# Mutations in a minibinder against a PTS fructose transporter subunit IIA

The binder covers a mixed surface on subunit IIA of a PTS fructose transporter from Oceanobacillus: the face of a helix near the C-terminus, neighbouring loops, and parts of a strand and a second helix. The binder has 94 residues and meets this surface mainly through its helices 1 and 3.

Target sequence: MSDKDLLKSAYISLHENLASKQAVFERIAEIAVNNHITGCKNEIINGLFQRENQSTTGFLDGFAIPHVISETVNHASVFILKNEEGIDWESLDGQETIFFIALLIPEKSQSHHLKLLSAIARLLMDEEIRQKLLQATDKEEISNLLTPAVCNR

Starting binder sequence: DDDERDDRDDEDEKKLKKIFDRYLDRLEEDEDTDVEDLIEILKEFIEEVSEQVGGKGGPELVRKIYKLFYIVFVDYAIVKGLNFGIDFKEFIEQ

Predicted starting complex, target first:
């Protein structure tokens, strides 16, 4: 799996004005379709809901890690949405979510998915990193913070 | 505001990061891990984390770490074909 394809500037969208979980998933799927990650927008949206309904991916401090494994995904991809307003993600601490790190994973790459998810989790354990992501104002800052973790497993 | 944490909160965070990394290594290490092994890893993680906090922010830090580990754990269980009947809130509040 190519590290070049995991996280691109086109997968990062700041200053979103999304109003609901549905809107977040639609936006992720839209970006994925526009970048040829998938041809099946509705399959991605349904899969994101299916995973989220098993157990929320909203953990704390305004972050969530929505993700889906789907045979319709061409290659593993990481998407970043930073929303202007908080969205209820049923996080344990009751905080709304503004920073979304989304993972779209091909069915055949399940073991790679676990390593990718673990790498993001290790990164998000660091409060300094979480603060830098929340304060970031451009895509390059976000890419510089995330690329070493997700591409250097 | 950044300096409102006491020294024990900083020490707790360092210890918990180390524990978190070690238990993620255990999940990653053995692709042949079965259901009983996964559950044991989760139980040991929870117990070890609960023993480490002494600062004012300890309970909140523990909840953050439990939740983040649980998000990863659920996906390991999904890949192994396990049935997920346990909700995170119910598990942590036990």
């Amino acid at each position: 799996m190519s590290d070049k394809d995991l996280l691109k500037s086109a997968y990062i969208s700041l200053h979103e004005n999304l109003a609901s979980k549905q809107a977040v998933f639609e936006r992720i799927a839209e970006i994925a379709v526009n970048n040829h990650i998938t041809g099946c927008k509705n399959e991605i949206i349904n899969g994101l809901f299916q995973r989220e309904n098993q157990s929320t991916t909203g953990f704390l401090d305004g972050f969530a890690i929505p993700h889906v494994i789907s045979e319709t995904v061409n290659h593993a991809s990481v998407f970043i949405l930073k929303n202007e307003e908080g969205i209820d993600w049923e996080s344990l601490d009751g905080q709304e979510t503004i920073f979304f790190i989304a993972l779209l994973i091909p069915e055949k790459s399940q073991s790679h998915h676990l390593k990718l998810l673990s790498a993001i989790a290790r990164l998000l354990m660091d409060e300094e990193i979480r603060q830098k992501l929340l304060q970031a104002t451009d895509k390059e800052e976000i890419s510089n913070l995330l690329t070493p973790a997700v591409c250097n497993r | 505001d950044d300096d409102e944490r006491d020294d024990r909160d900083d020490e707790d965070e360092k210890k918990l990061k180390k524990i978190f990394d070690r238990y993620l290594d255990r999940l990653e290490e053995d692709e042949d891990t079965d259901v009983e092994d996964l559950i044991e890893i989760l139980k040991e993680f929870i117990e070890e984390v609960s023993e480490q906090v002494g600062g004012k922010g300890g309970p909140e830090l523990v909840r953050k770490i439990y939740k983040l580990f649980y998000i990863v754990f659920v996906d390991y269980a999904i890949v192994k074909g396990l049935n997920f009947g346990i909700d995170f809130k119910e598990f942590i509040e036990q």

All structures and binding changes described here are computed rather than measured. Mutations always refer to the binder, and each variant is compared with the parent sequence, the best design up to that point.

## D10→R and K67→I

The binder receives D10→R and K67→I, and predicted binding improves. In helix 3, K67 rests against target F59 alone, whereas isoleucine also reaches target L60, L92 and D93. A branched hydrophobic side chain plausibly suits this largely nonpolar patch. Position 10, in helix 1, makes no lasting contact in either form here, although the two mutations are not tested apart.

Binder R63 and Y70 also gain contacts with target L92, while binder K17 loses its salt bridge to target D126. This variant becomes the parent sequence.

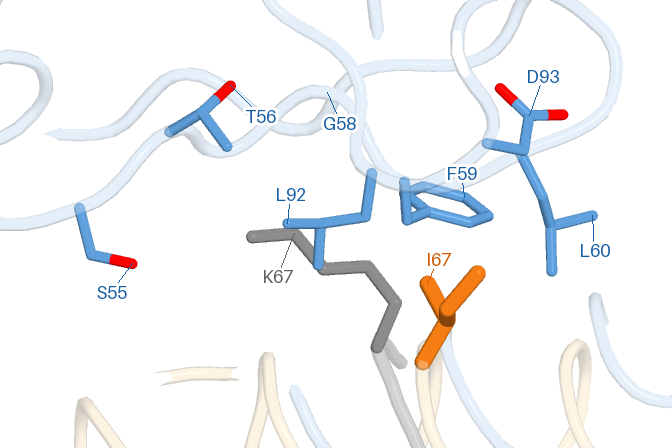
K67→I near target F59, L60, L92 and D93, with the old side chain gray, the new one orange and target residues blue. Only one of the repeated predictions is pictured each time, with dashes for its possible hydrogen bonds; some don't hold up in repeat predictions, and the text doesn't count them.

## R5→K, K17→L and D75→E

With R5→K, K17→L and D75→E, the binder is predicted to bind less readily. In helix 3, E75 preserves the aspartate's salt bridge to target R51 and hydrogen bonds to target H67 and H113, and extends to target L114. In helix 1, L17 lies against target R122 and M125 but gives up the lysine's hydrogen bond to the R122 backbone. Position 5 has no steady contact.

Binder F20 loses target A121 and M125, and binder D21 loses a backbone hydrogen bond with target R122, which may outweigh the gains. The parent sequence stands.

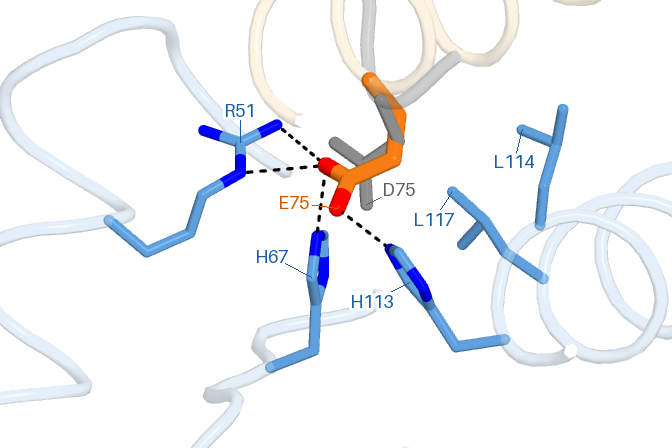
D75→E among target R51, H67, H113, L114 and L117.

## E13→L, K17→L and D75→E

The variant carrying E13→L, K17→L and D75→E is a better predicted binder than the parent sequence. E75 makes the same contacts as in the previous variant, L17 touches target R122, and the losses at binder F20 and D21 recur.

The informative difference is in helix 1. E13 hydrogen-bonds to the backbone of target E127 but sits near the like-charged target D126; leucine removes that charge and settles on target M125, which binder K64 now touches too. This probably explains the reversal, though the absence of R5→K could contribute. All three mutations enter the parent sequence.

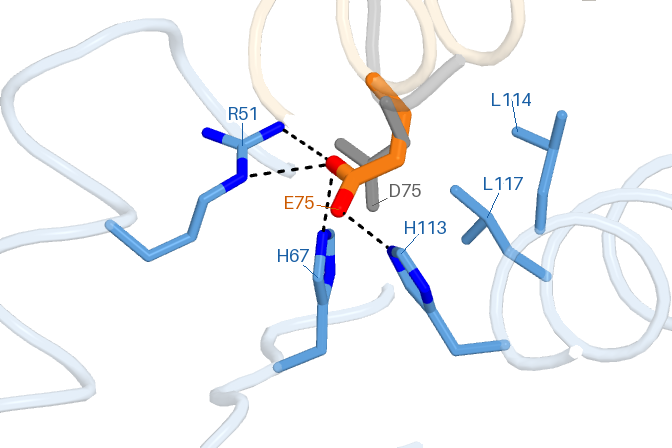
D75→E beside target R51, H67, H113, L114 and L117.

## D9→R and V74→I

If D9→R and V74→I are introduced, the model expects an essentially unchanged partner. R9 only grazes target E127, and position 74 of helix 3 brushes target S55 as either valine or isoleucine. Both positions appear peripheral, and the parent sequence is retained.

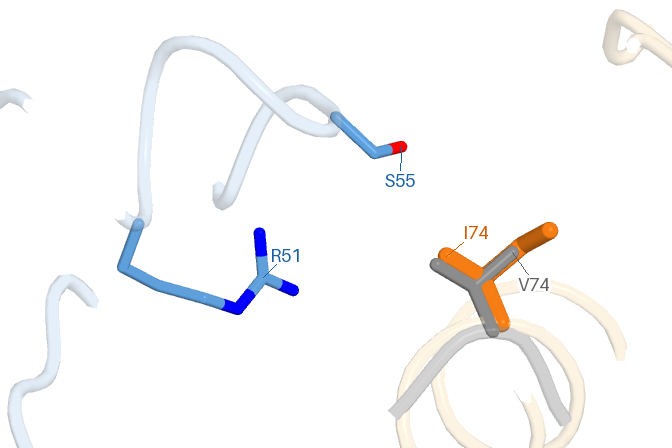
V74→I near target R51 and S55.

## I71→A and I78→R

Making I71→A and I78→R in helix 3 brings a decline in predicted binding. Alanine retains only a glancing contact with target F59. R78 lies against target R51 and Q54, as isoleucine does, but places a positive charge beside R51. Either lost packing or repulsion could be responsible, and neither mutation is kept.

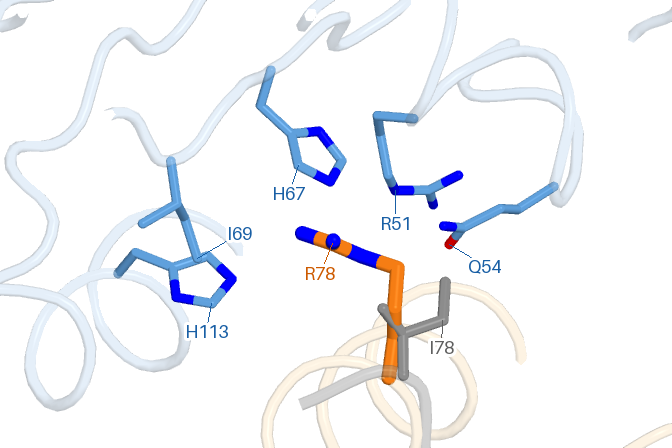
I78→R with target R51, Q54, H67, I69 and H113.

## L68→K, I71→D and E75→Y

Carrying L68→K, I71→D and E75→Y, the binder is predicted to bind far less readily. The model finds no reliable placement, so the new contacts are unknown. In the parent sequence, L68 sits against target F59, A121 and M125, and I71 against F59. Putting charges on this nonpolar surface while removing the salt bridge to target R51 is probably costly.

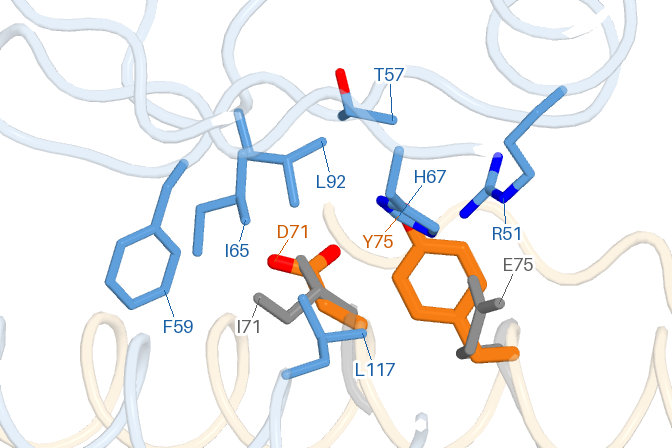
E75→Y and I71→D laid onto the earlier design's pose, near target R51, F59, H67 and L117.

## L24→Y and V74→S

The L24→Y, V74→S variant is modelled as about as good a binder as the parent sequence. In helix 1, tyrosine keeps the leucine's contact with target L114 and adds target S118, while S74 merely skims target S55. Both substitutions seem tolerated, but neither is adopted.

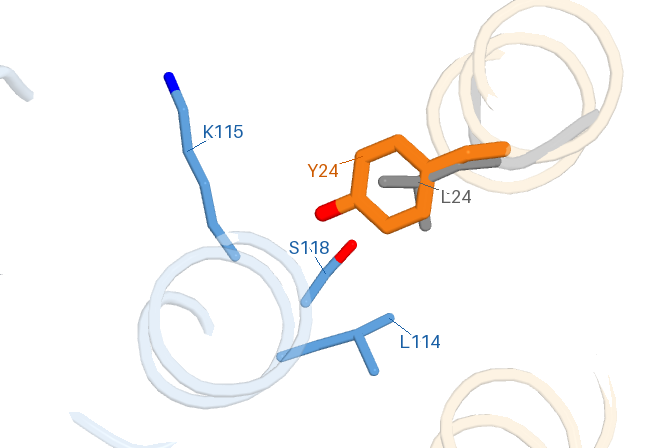
L24→Y beside target L114, K115 and S118.

## L17→F and I78→M

With L17→F and I78→M in place, the target is expected to find the binder a much looser partner. F17 adds target M125 to the leucine's contact with target R122, and M78 touches target R51 and Q54 just as isoleucine does. These contacts do not explain the loss.

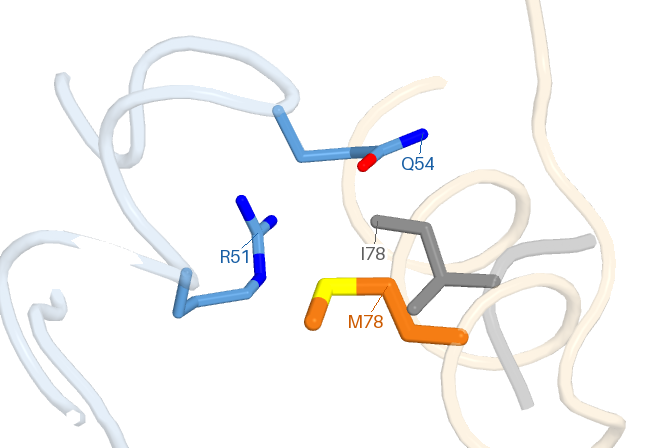
I78→M next to target R51 and Q54.

## I71→A, V74→I and Y76→V

Helix 3 receives I71→A, V74→I and Y76→V, with no appreciable change in predicted binding. A71 still meets target F59, V76 still meets target L114, and I74 remains marginal. Since alanine is tolerated at 71 here, I78→R becomes the likelier cause of the earlier decline. The parent sequence stays.

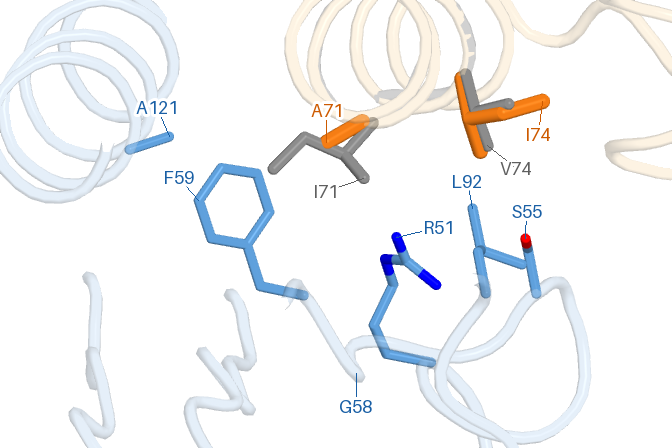
I71→A and V74→I near target R51, S55, F59 and L92.

## I67→V and E75→K

After I67→V and E75→K, the binder is computed to engage the target far less readily. No dependable pose emerges. Lysine replaces the acid paired with target R51 and would be expected to repel it, while valine offers less surface to target F59, L60 and L92. Charge reversal is the more obvious suspect, but it is not isolated.

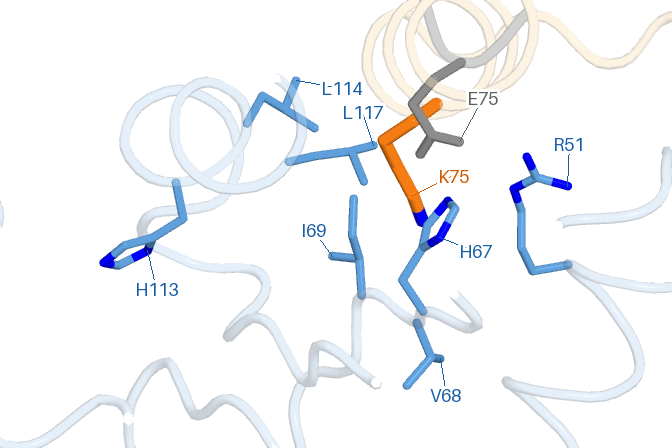
E75→K with target R51, H67, H113, L114 and L117.

## L13→Y and I71→A

The L13→Y, I71→A variant is a far worse predicted binder than the parent sequence. Y13 still touches target M125 and A71 still touches target F59, but binder K64 loses M125. Given the earlier tolerance of alanine, the bulky tyrosine may be disturbing the fit around M125.

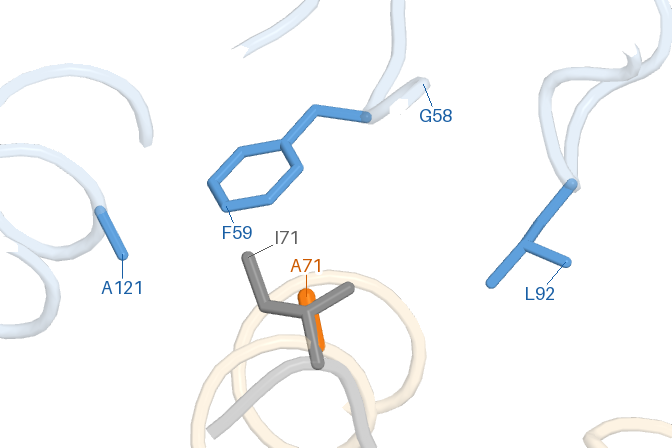
I71→A near target G58, F59, L92 and A121.

## E28→L, D37→E and I71→A

If E28→L, D37→E and I71→A are built in, predicted binding stays about the same. In helix 1, L28 keeps contact with target L114 and K115 but forfeits the salt bridge to K115, which therefore seems dispensable. Position 37, in helix 2, has no steady target contact, and A71 again meets target F59. None is carried forward.

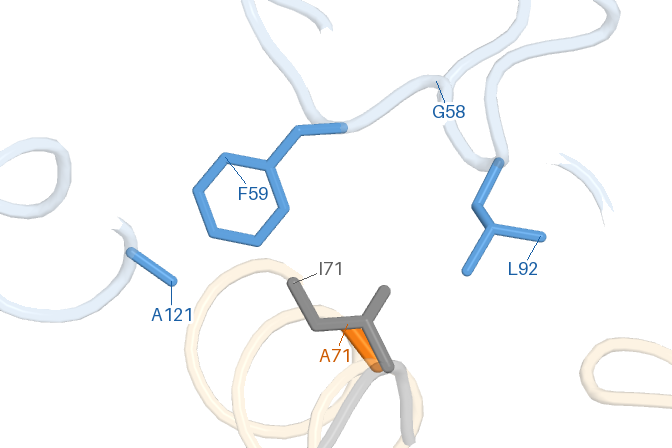
I71→A with target G58, F59, L92 and A121.

## I67→Y, I71→V and I78→Y

Introducing I67→Y, I71→V and I78→Y produces a large decline in predicted binding. Y67 retains target L60 and L92 but loses F59 and D93, while V71 touches target F59 and L117. Y78 leaves target Q54 for H67 and I69, hydrogen-bonding to the I69 backbone. Binder L13 also loses target M125, suggesting that the larger rings shift the binder's seating.

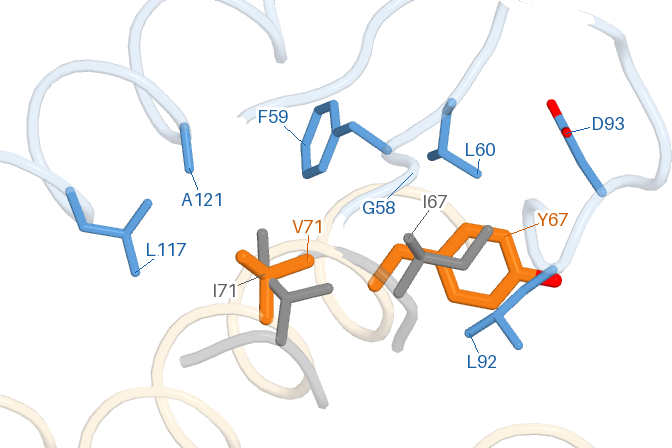
I67→Y and I71→V among target F59, L60, L92, D93 and L117.

## D21→Y, L68→M and I71→M

Bearing D21→Y, L68→M and I71→M, the binder is expected to bind much less readily. Y21, in helix 1, replaces a salt bridge to target R122 with simple packing, although binder D25 forms a substitute. M68 trades target A121 for L60, and M71 adds target T57. Binder L13 and L17 lose their contacts with target M125 and R122, so the cost may be spread across both helices.

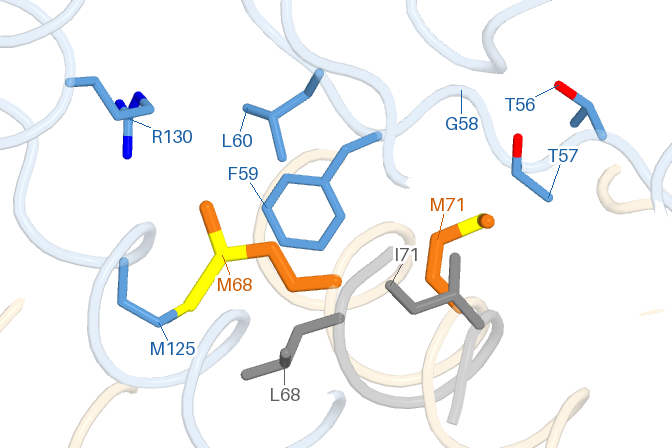
L68→M and I71→M near target T57, F59, L60 and M125.

## E75→M and F88→I

The E75→M, F88→I variant is modelled as a far poorer binder than the parent sequence. Methionine still lies against target H67, L114 and L117 but cannot reproduce the glutamate's salt bridge and hydrogen bonds, a plausible source of the loss. I88, in helix 4, keeps the phenylalanine's contact with target L92, but binder Y70 loses its own, so this mutation may share responsibility.

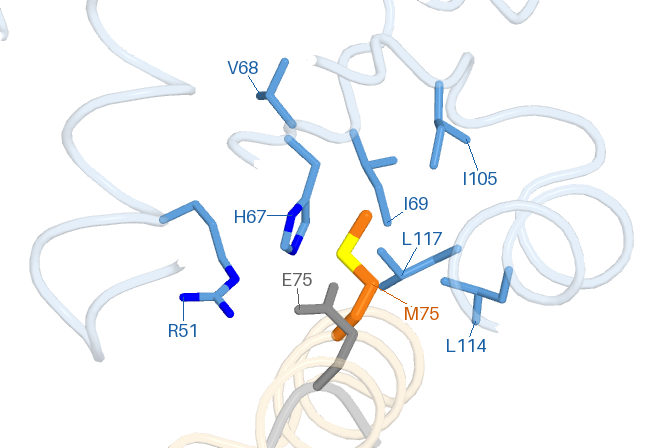
E75→M among target R51, H67, I69, L114 and L117.

## K64→F and F88→I

If K64→F and F88→I are made, the predicted partnership is much looser. In helix 3, F64 contacts target L60, L124, M125 and R130 and relieves the like-charge pairing with R130, but sacrifices the salt bridge to target D61. I88 now loses target L92. Because F88→I appears in both this variant and the previous one, it could contribute to both declines.

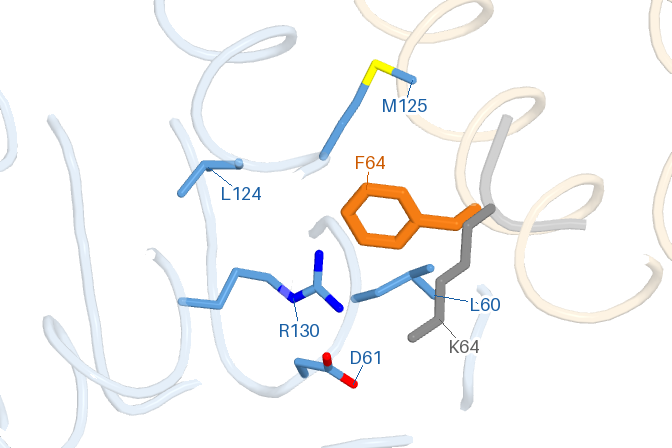
K64→F near target L60, D61, L124, M125 and R130.

## K64→R, V72→E and V74→F

The mutations K64→R, V72→E and V74→F sharply reduce predicted binding. R64 reproduces the lysine's contacts, including the bridge to target D61. E72 hydrogen-bonds to the backbone of target S118 but exchanges target L114 for L117, bringing a charge beside a hydrophobic side chain. F74 presses against target Q54 and S55, and binder I67 loses target F59. The acid and the added bulk are both plausible causes.

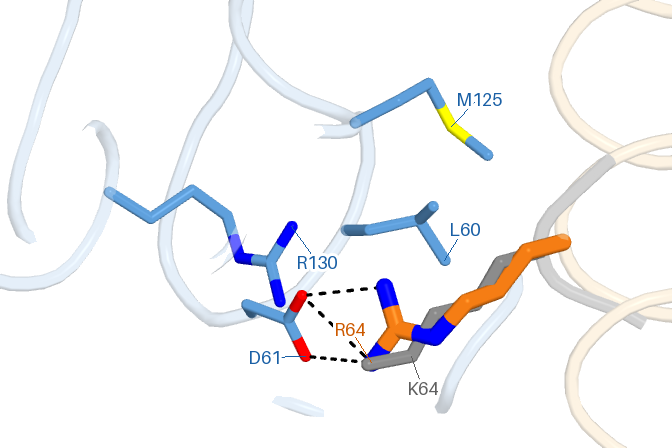
K64→R beside target L60, D61, M125 and R130.

## K64→M, V72→H and V74→L

With K64→M, V72→H and V74→L, the binder is predicted to bind far less readily, and its position on the target is uncertain. Methionine cannot form a salt bridge with target D61, and histidine is larger and more polar than the valine that fits against target L114 and S118. The individual effects, including that of L74, cannot be separated.

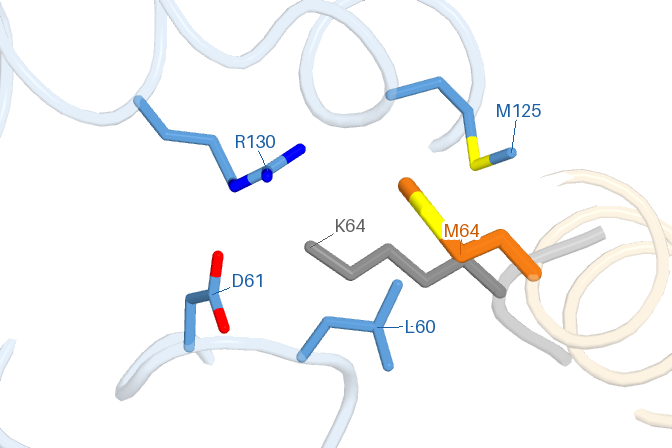
K64→M with target L60, D61, M125 and R130.

## The resulting design

The best design carries D10→R, E13→L, K17→L, K67→I and D75→E. It is predicted to bind far better than the starting sequence, with a confidently modelled interface in which binder R10 now forms a salt bridge to target D126.

Final binder sequence: DDDERDDRDREDLKKLLKIFDRYLDRLEEDEDTDVEDLIEILKEFIEEVSEQVGGKGGPELVRKIYILFYIVFVEYAIVKGLNFGIDFKEFIEQ

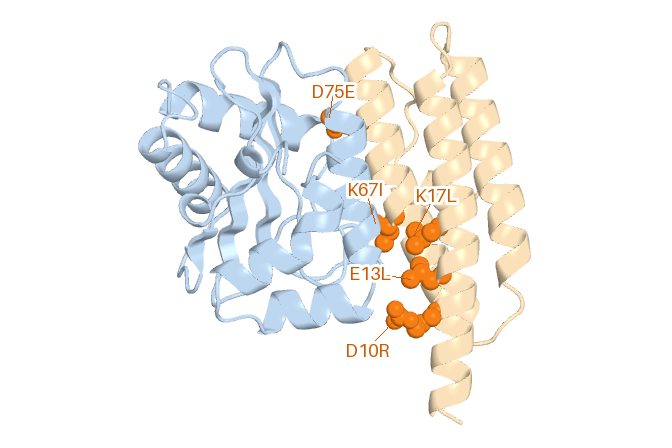
The whole final complex, with the target pale blue, the binder pale orange and side chains that differ from the start as orange spheres.

## What the target asks of a binder

The predictions favor a helix 3 that combines compact hydrophobic residues with well-placed charges, although every preference is inferred from mutations made in combination. Binder I67 and L68 cover the target patch around F59, V72 fits against target L114, and I78 lies along target R51 and Q54. An acid at binder position 75 pairs with target R51, H67 and H113, while binder K64 bridges to target D61. Outside this helix, the favored arrangement has binder L13 on target M125, L17 and D21 at target R122, and F88 on target L92.

Binder positions 24, 28, 71, 74 and 76 tolerate some substitutions without predicted gain. The predictions argue against losing the acid at 75, placing a positive charge near target R51, putting charged or polar residues at 68 or 72, and introducing aromatic rings at 13, 17, 67 or 78.